# Substitutions in a minibinder against a rosid pectinesterase

The target is a pectinesterase from rosids.

Target sequence: MTTAVGDGFIAQDIWFQNTAGPQKHQAVALRVGADQSVINRCRIDAYQDTLYAHSLRQFYRDCYITGTVDFIFGNAAVVFQNCRIVARKPMSGQNNMITAQGREDPNQNTATSIQNCNVIASSDLGPVKGSVKTFLGRPWKEYSRTVFMQSNLGDHIDPAGWSPWKEIKA

Starting binder sequence: QKLRIGDKLIDIASDNYVREPIVIKFRHKDEDGGEEELVEATIERMPDGRIRIAFRPITEDELNN

In silico complex, binder last:
């Protein structure tokens, strides 16, 4: 599944949604692999794997993004600016992972940067945040690189911050 | 500006609007060799003027009909 074609892609005022329930697991709402892409004032909704920021340079501004497991993933050089990043209630037994950055080559100039964003819990997650863990992310690949800066992190974010990607010896 | 949905290119940046939903059914397979997904994409204009692009899983029967 892919959404953007051609460098300099611009999406504004679009609602990307995957309506697959959480029981379907991987359910991408938007995949972007076009260089110099700008996603402005868009809404991007799903559960697991909501936004696939696959590759190349991308900018998300004033967006509303929801998900549960690995819901912002990929290996783009991507910046999220002034976005609302909303963790939803996952299936029983799941934990939320906001990011899963996929840099596996140290020569790649890629990272997921989240700047001046509000990282919040949805209304259905709030009541269960004591029993459901939500992490800033987990490293998908060996050289994973993710930065949160100038962002408001809600109290649903686990104090550990990050989850391991299946206990790679570090 | 164009969106690729399956094998189709959709120009939703034009001033066109969708009076009836546009439905695109396709088979998708991740680069990482994951399982194939059968997907239906629906494109519609919402009452507030926003374009909604919604994906849902489908069966083999739904894909072929």
């Amino acid at each position: 599944m892919t959404t953007a074609v051609g460098d300099g892609f611009i999406a504004q005022d679009i609602w990307f949604q995957n309506t697959a329930g959480p029981q379907k697991h991987q359910a991408v709402a938007l995949r972007v692999g076009a260089d110099q892409s700008v996603i402005n004032r868009c809404r991007i909704d799903a559960y697991q794997d909501t936004l696939y920021a696959h590759s190349l340079r991308q900018f998300y501004r004033d967006c509303y993004i929801t998900g549960t497991v690995d819901f912002i993933f990929g290996n783009a050089a991507v910046v999220f600016q002034n976005c609302r990043i909303v963790a939803r209630k996952p299936m029983s037994g799941q934990n939320n992972m906001i990011t899963a950055q996929g840099r596996e080559d140290p020569n790649q100039n890629t990272a997921t940067s989240i700047q001046n964003c509000n990282v919040i819990a949805s209304s259905d997650l709030g009541p269960v945040k004591g029993s459901v863990k939500t992490f800033l992310g987990r490293p998908w690949k060996e050289y994973s690189r993710t930065v949160f800066m100038q962002s408001n992190l809600g109290d649903h974010i686990d104090p550990a911050g990050w989850s391991p990607w299946k206990e790679i010896k570090a | 500006q164009k969106l690729r949905i399956g094998d189709k290119l959709i120009d939703i940046a034009s001033d066109n609007y969708v009076r009836e939903p546009i439905v695109i059914k396709f088979r998708h397979k991740d680069e990482d060799g994951g399982e194939e997904e059968l997907v239906e994409a629906t494109i519609e204009r919402m009452p507030d003027g926003r374009i909604r692009i919604a994906f849902r899983p489908i069966t083999e029967d739904e894909l072929n009909n």

All structures and effects on binding described here are computed rather than measured, reflecting a model's assessment of each predicted interface.

## L9F + I53V

The variant L9F + I53V ranks lower than the starting design, which remains the running best. Binder L9, on strand 2, only grazes target V5, whereas binder I53, on strand 5, rests against target I14 and F16 and pairs its backbone with target W15 and Q17. The variant cannot be placed reliably on the target. Valine may fill that hydrophobic patch less well, or phenylalanine may be too bulky at position 9.

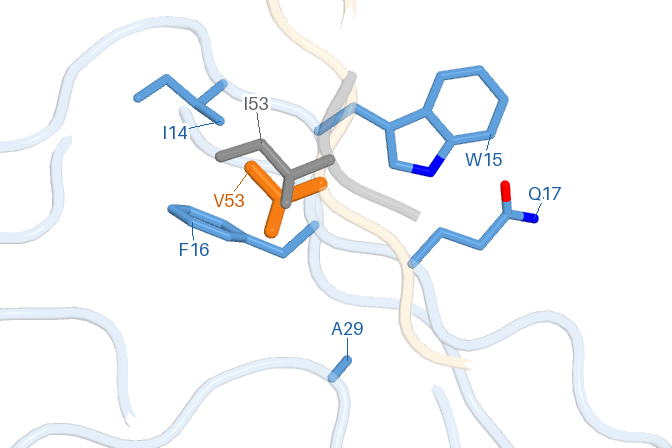
I53V is overlaid on the earlier pose near target I14, W15, F16 and Q17, with the old side chain gray, the new one orange and target residues blue. Throughout, dashed lines are the polar contacts of just the one model drawn; the text follows the consensus of the predictions, so the two can differ.

## R50E

R50E is predicted to be harmful and is dropped. The binder's arginine, on strand 5, lies against target D13 and I14; with glutamate there, the model finds no dependable arrangement of the complex. A negative charge beside the acidic target D13 is a plausible cause.

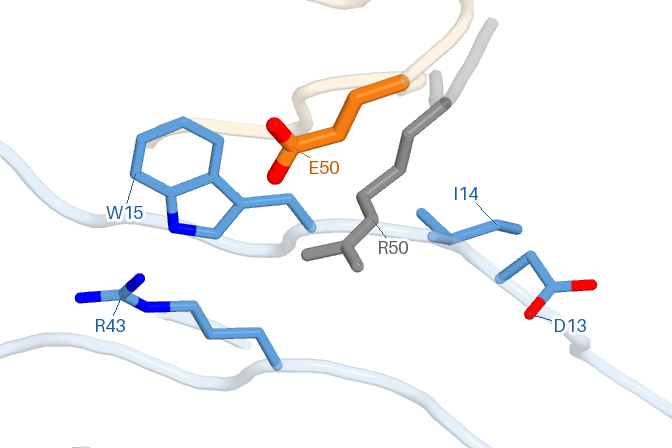
R50E is overlaid on the earlier pose beside target D13, I14, W15 and R43.

## R50Y

With R50Y, the modelled interface improves greatly, and this variant becomes the running best. Tyrosine keeps the contacts with target D13 and I14, extends to target W15, R41 and R43, and hydrogen-bonds to the backbone of target R41. Nearby, binder M46 now meets target W15, and binder D48 forms a salt bridge with target R43. A neutral aromatic ring probably fits among these target arginines better than another positive charge does.

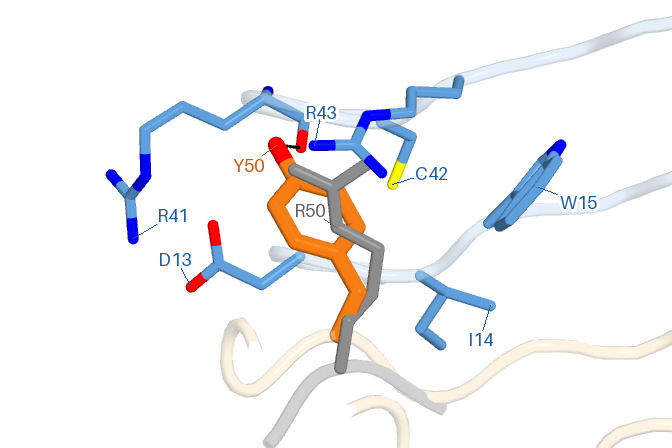
R50Y is shown with target D13, I14, W15, R41 and R43.

## M46H

M46H ranks lower than the running best, so methionine stays. On binder strand 4, M46 sits against target W15, which histidine hardly reaches. The salt bridge from binder D48 to target R43 also disappears, and binder Y50 loses its contact with target I14 and its hydrogen bond to target R41. The flexible, nonpolar methionine appears to help seat this whole cluster.

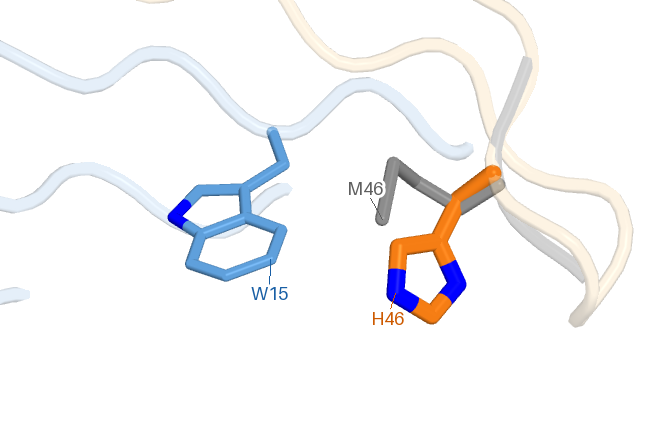
M46H is shown next to target W15.

## M46G + D48N

The modelled interface deteriorates sharply with M46G + D48N, and neither substitution is kept. Glycine removes the side chain that covers target W15, while asparagine removes the loop charge that pairs with target R43. No reliable complex emerges. Either loss could matter, as could the flexibility that glycine brings to a strand.

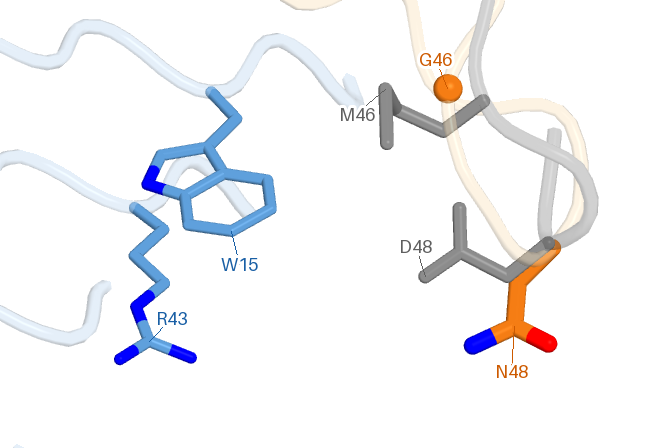
M46G and D48N appear with target W15 and R43.

## R4S

R4S is predicted to be harmful, leaving the running best unchanged. On binder strand 1, R4 makes a backbone hydrogen bond with target T3 and leans on target V5. Serine preserves the hydrogen bond but not the packing. Its short side chain may cover the paired strands poorly or support the strand conformation less well.

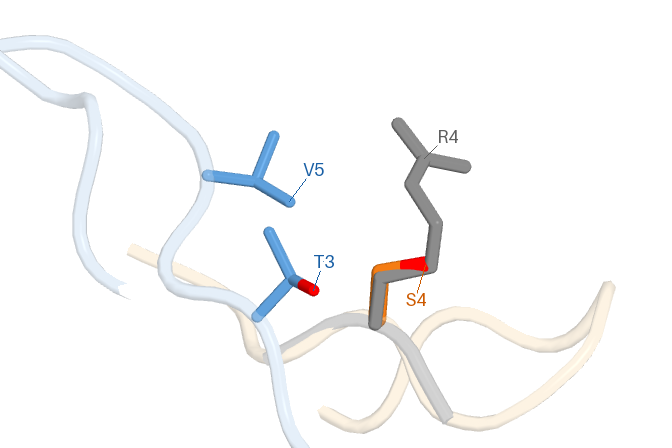
R4S is shown with target T3 and V5.

## I5F + Y50R

I5F + Y50R ranks far lower and is set aside. Binder I5, on strand 1, has only marginal contact with target M1 and T2, while binder Y50 engages target D13, I14, W15, R41 and R43. The variant's placement is too uncertain to assign new contacts. Reversing the favorable R50Y likely explains much of the decline, though phenylalanine may contribute.

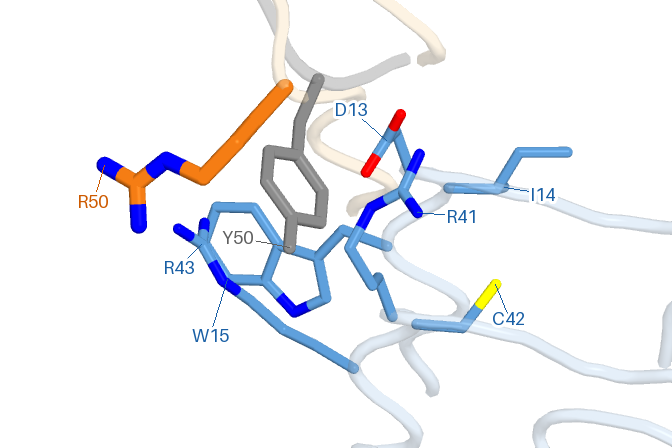
Y50R is overlaid on the earlier pose among target D13, I14, W15, R41 and R43.

## D30T

D30T is predicted to be harmless, but offers no gain and is not carried forward. Binder D30 lies in a loop that just brushes target Q26, and threonine makes no consistent target contact. There seems to be little at this position to lose.

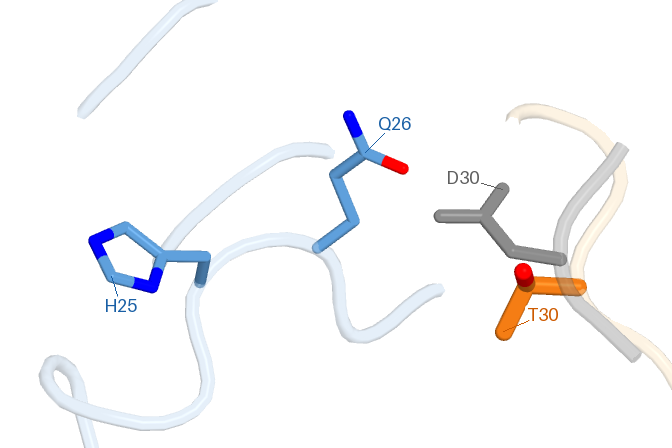
D30T is shown near target H25 and Q26.

## K2Y + I51V

K2Y + I51V ranks higher and becomes the running best. Before and after, binder position 2 on strand 1 pairs with the backbone of target V5, and position 51 on strand 5 with the backbone of target D13 and W15. These unchanged contacts do not explain the gain. Tyrosine and valine both suit β-strands, but their contributions cannot be separated here.

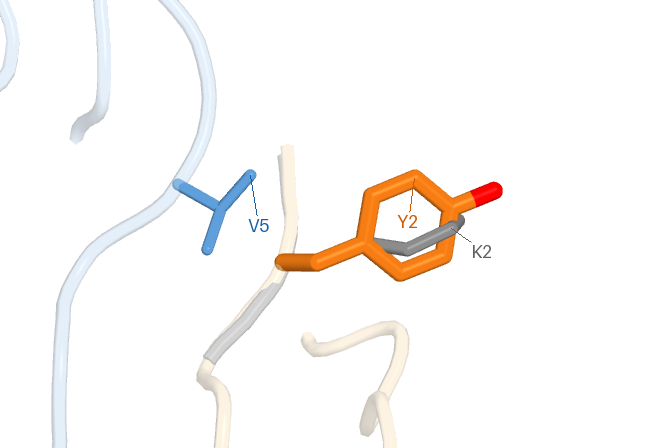
K2Y is shown beside target V5.

## Y2K + Y50R

The double reversion Y2K + Y50R is predicted to be very harmful, so both tyrosines stay. Binder position 2 retains its backbone bond with target V5, but arginine at position 50 contacts only target D13, giving up target I14, W15, R41 and R43. Binder D48 loses its salt bridge to target R43, and binder R4 its packing against target V5. The losses point mainly to position 50, without excluding a cost from Y2K.

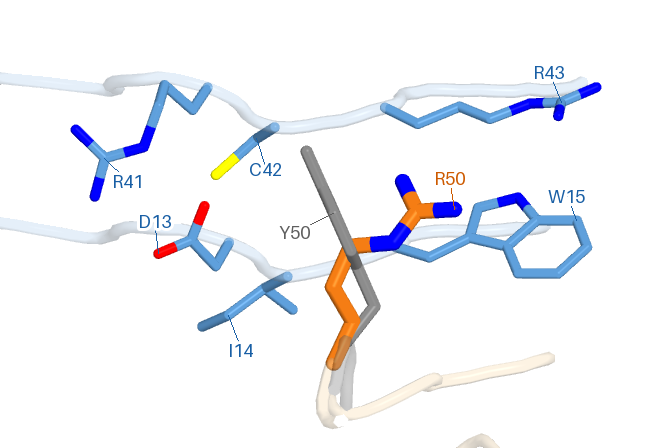
Y50R appears with target D13, I14, W15, R41 and R43.

## R4Q

R4Q ranks about level with the running best and is not adopted. Glutamine keeps the backbone bond to target T3 and loses the packing against target V5, while binder L3 gains a contact with target A4. Serine loses the same packing yet ranks lower, so that contact alone does not account for both results. Glutamine's greater length may help, although the two substitutions are made in different backgrounds.

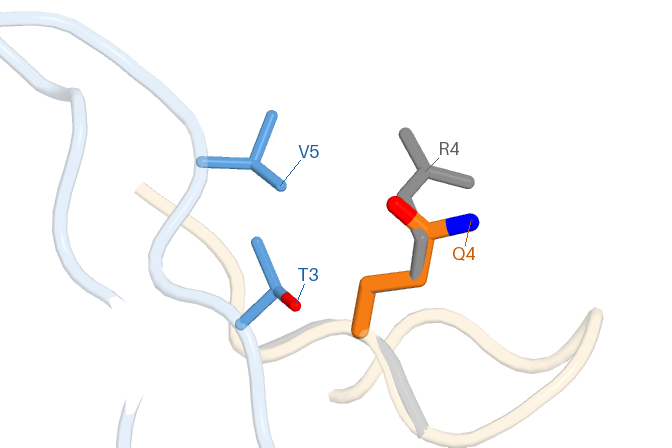
R4Q is shown with target T3 and V5.

## D30L

The modelled interface is essentially unchanged by D30L, and aspartate is retained. Like aspartate, leucine only skims target Q26. With acidic, small polar and hydrophobic side chains all faring alike, this binder loop position appears peripheral.

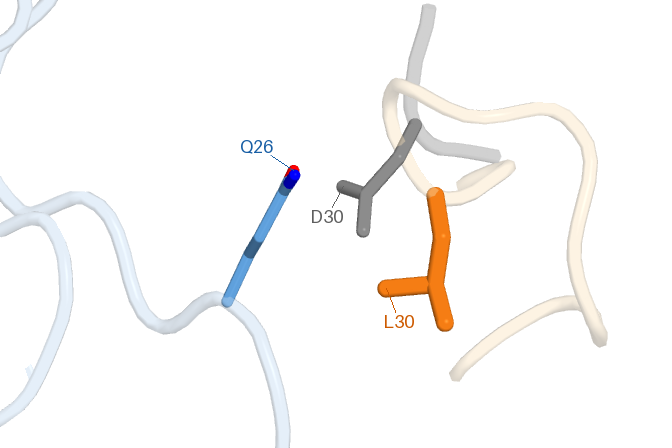
D30L is shown near target Q26.

## F26Y + F55E

F26Y + F55E is predicted to be helpful, and both substitutions enter the running best. On binder strand 3, F26 has no persistent target contact, whereas tyrosine hydrogen-bonds to the backbone of target M1. On strand 5, binder F55 lies against target M1, T2 and N18; glutamate still packs against target M1 and adds hydrogen bonds to the backbone of target M1 and T2. Main-chain pairing with target Q17 and T19 persists. Polar groups may suit the exposed backbone at the start of the target chain, but neither substitution can be credited alone.

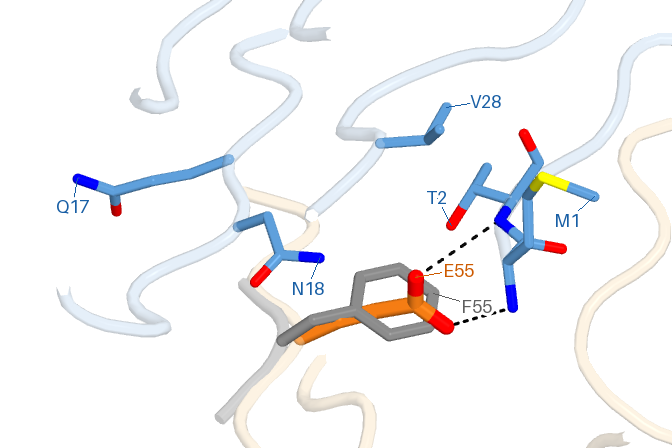
F55E is shown with target M1, T2, Q17 and N18.

## I53V + E55R

With I53V + E55R, the modelled interface deteriorates, and the pair is discarded. Valine preserves the packing against target I14 and F16 and the strand pairing. Arginine trades the hydrogen bonds to target M1 and T2 for one to the backbone of target V28 and a contact with target N18, while binder H28 loses touch with target M1. The long, positive arginine may fit poorly here, or the smaller valine may bury less surface.

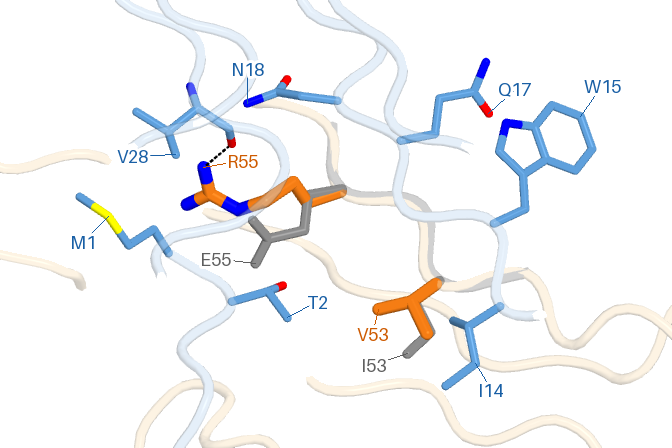
I53V and E55R appear with target M1, T2, I14, W15, Q17, N18 and V28.

## E55T

E55T is predicted to be harmless, though the running best keeps glutamate. Threonine maintains the main-chain bonds to target Q17 and T19 but drops the contacts with target M1 and T2; binder I12 also loses its contact with target I14. Glutamate's side-chain hydrogen bonds therefore look dispensable, at least when a strand-favoring residue takes its place.

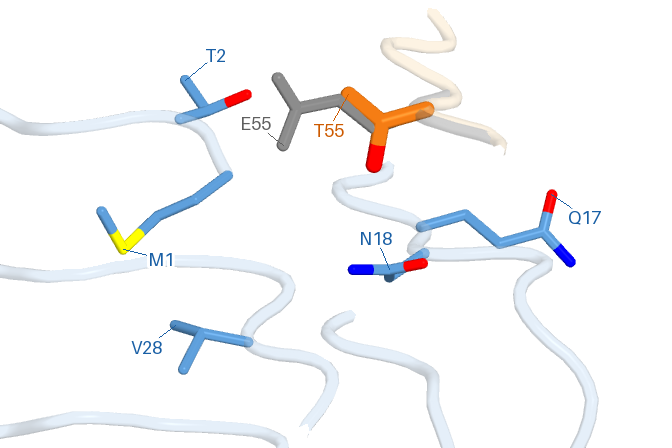
E55T is shown with target M1, T2, Q17 and N18.

## I12Y

I12Y ranks far lower than the running best and is rejected. From binder helix 1, I12 nestles against target F9, A11 and I14. With tyrosine, the model cannot settle on a position for the binder. The large ring and its polar hydroxyl probably do not fit this compact hydrophobic site.

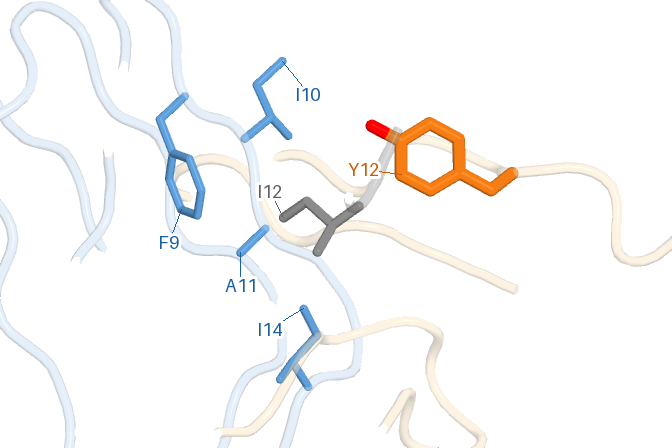
I12Y is overlaid on the earlier pose near target F9, I10, A11 and I14.

## Q1M + Y50R

Q1M + Y50R is predicted to be harmful and is not kept. At the start of binder strand 1, methionine packs against target F9 and I10 but lacks glutamine's hydrogen bonds to their backbone. Arginine at position 50 makes only glancing contact with target D13, W15 and R43, and binder M46 no longer packs against target W15. The result fits the preference for tyrosine, while the effect of Q1M itself remains unresolved.

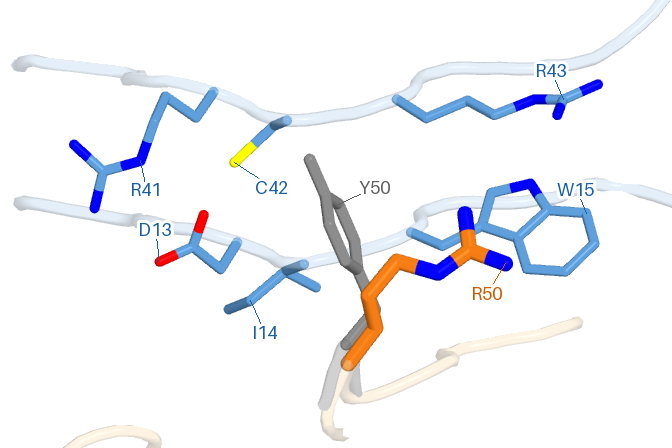
Y50R is shown among target D13, I14, W15, R41 and R43.

## D15L

The modelled interface improves with D15L, which joins the running best. On binder helix 1, D15 makes no lasting target contact, whereas leucine reaches target I14. Binder Q1 also gains packing and a hydrogen bond with target G8. Some contacts lapse: binder I12 with target A11, binder Y50 with target W15, and the hydrogen bond from binder R52 to target Q17. Replacing a charge with a nonpolar side chain beside target I14 plausibly outweighs these losses.

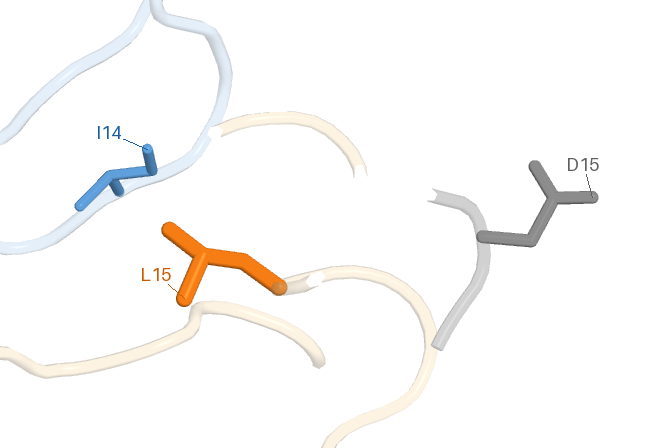
D15L is shown beside target I14, with the old binder laid onto the new pose.

## I12T

I12T ranks about the same as the running best, which keeps isoleucine. Threonine holds the contact with target F9 but not with target I14. Binder Y50 regains target W15, binder L3 and R4 lose packing against target T2 and T3 respectively, and binder R4 no longer lies near the like-charged target R31. A smaller β-branched residue may suffice because binder L15 also covers target I14.

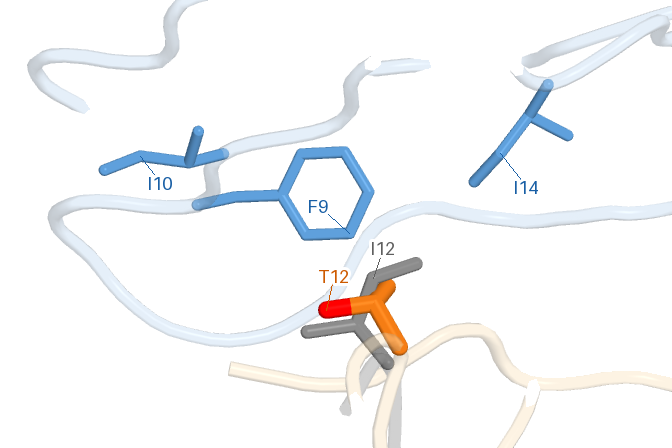
I12T is shown with target F9, I10 and I14.

## The overall best: K2Y + D15L + F26Y + R50Y + I51V + F55E

The best design is the one reached with D15L. It ranks far higher than the starting design, and its interface is predicted with confidence.

Final binder sequence: QYLRIGDKLIDIASLNYVREPIVIKYRHKDEDGGEEELVEATIERMPDGYVRIAERPITEDELNN

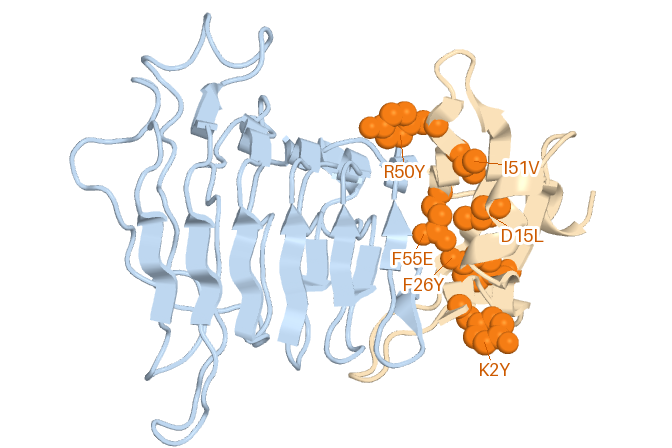
The final complex shows the target in pale blue and the binder in pale orange, with side chains that differ from the start as orange spheres.

## What the predictions favor

The predictions favor a binder that pairs backbone to backbone with two stretches of the target: strand 1 with target T3 and V5, and strand 5 with target D13, W15, Q17 and T19. The clearest side-chain preference is for tyrosine at binder position 50, against target D13, I14, R41 and R43. It appears to work together with a flexible, nonpolar binder M46 over target W15 and an acidic binder D48 opposite target R43.

The hydrophobic surface of target F9, I14 and F16 is covered by aliphatic binder residues L3, I12, L15 and I53, with threonine also tolerated at position 12. Near target M1, binder Y26 together with glutamate or threonine at position 55 is favored. Binder position 4 accepts a long polar side chain, arginine or glutamine, and position 30 is indifferent to the changes tried.

In the binder, the predictions argue against arginine or glutamate at position 50, a bulky tyrosine at 12, histidine at 46, serine at 4 and aspartate at 15. M46G + D48N and both pairs containing I53V also rank lower, although those results apply to the combinations and do not isolate a single substitution.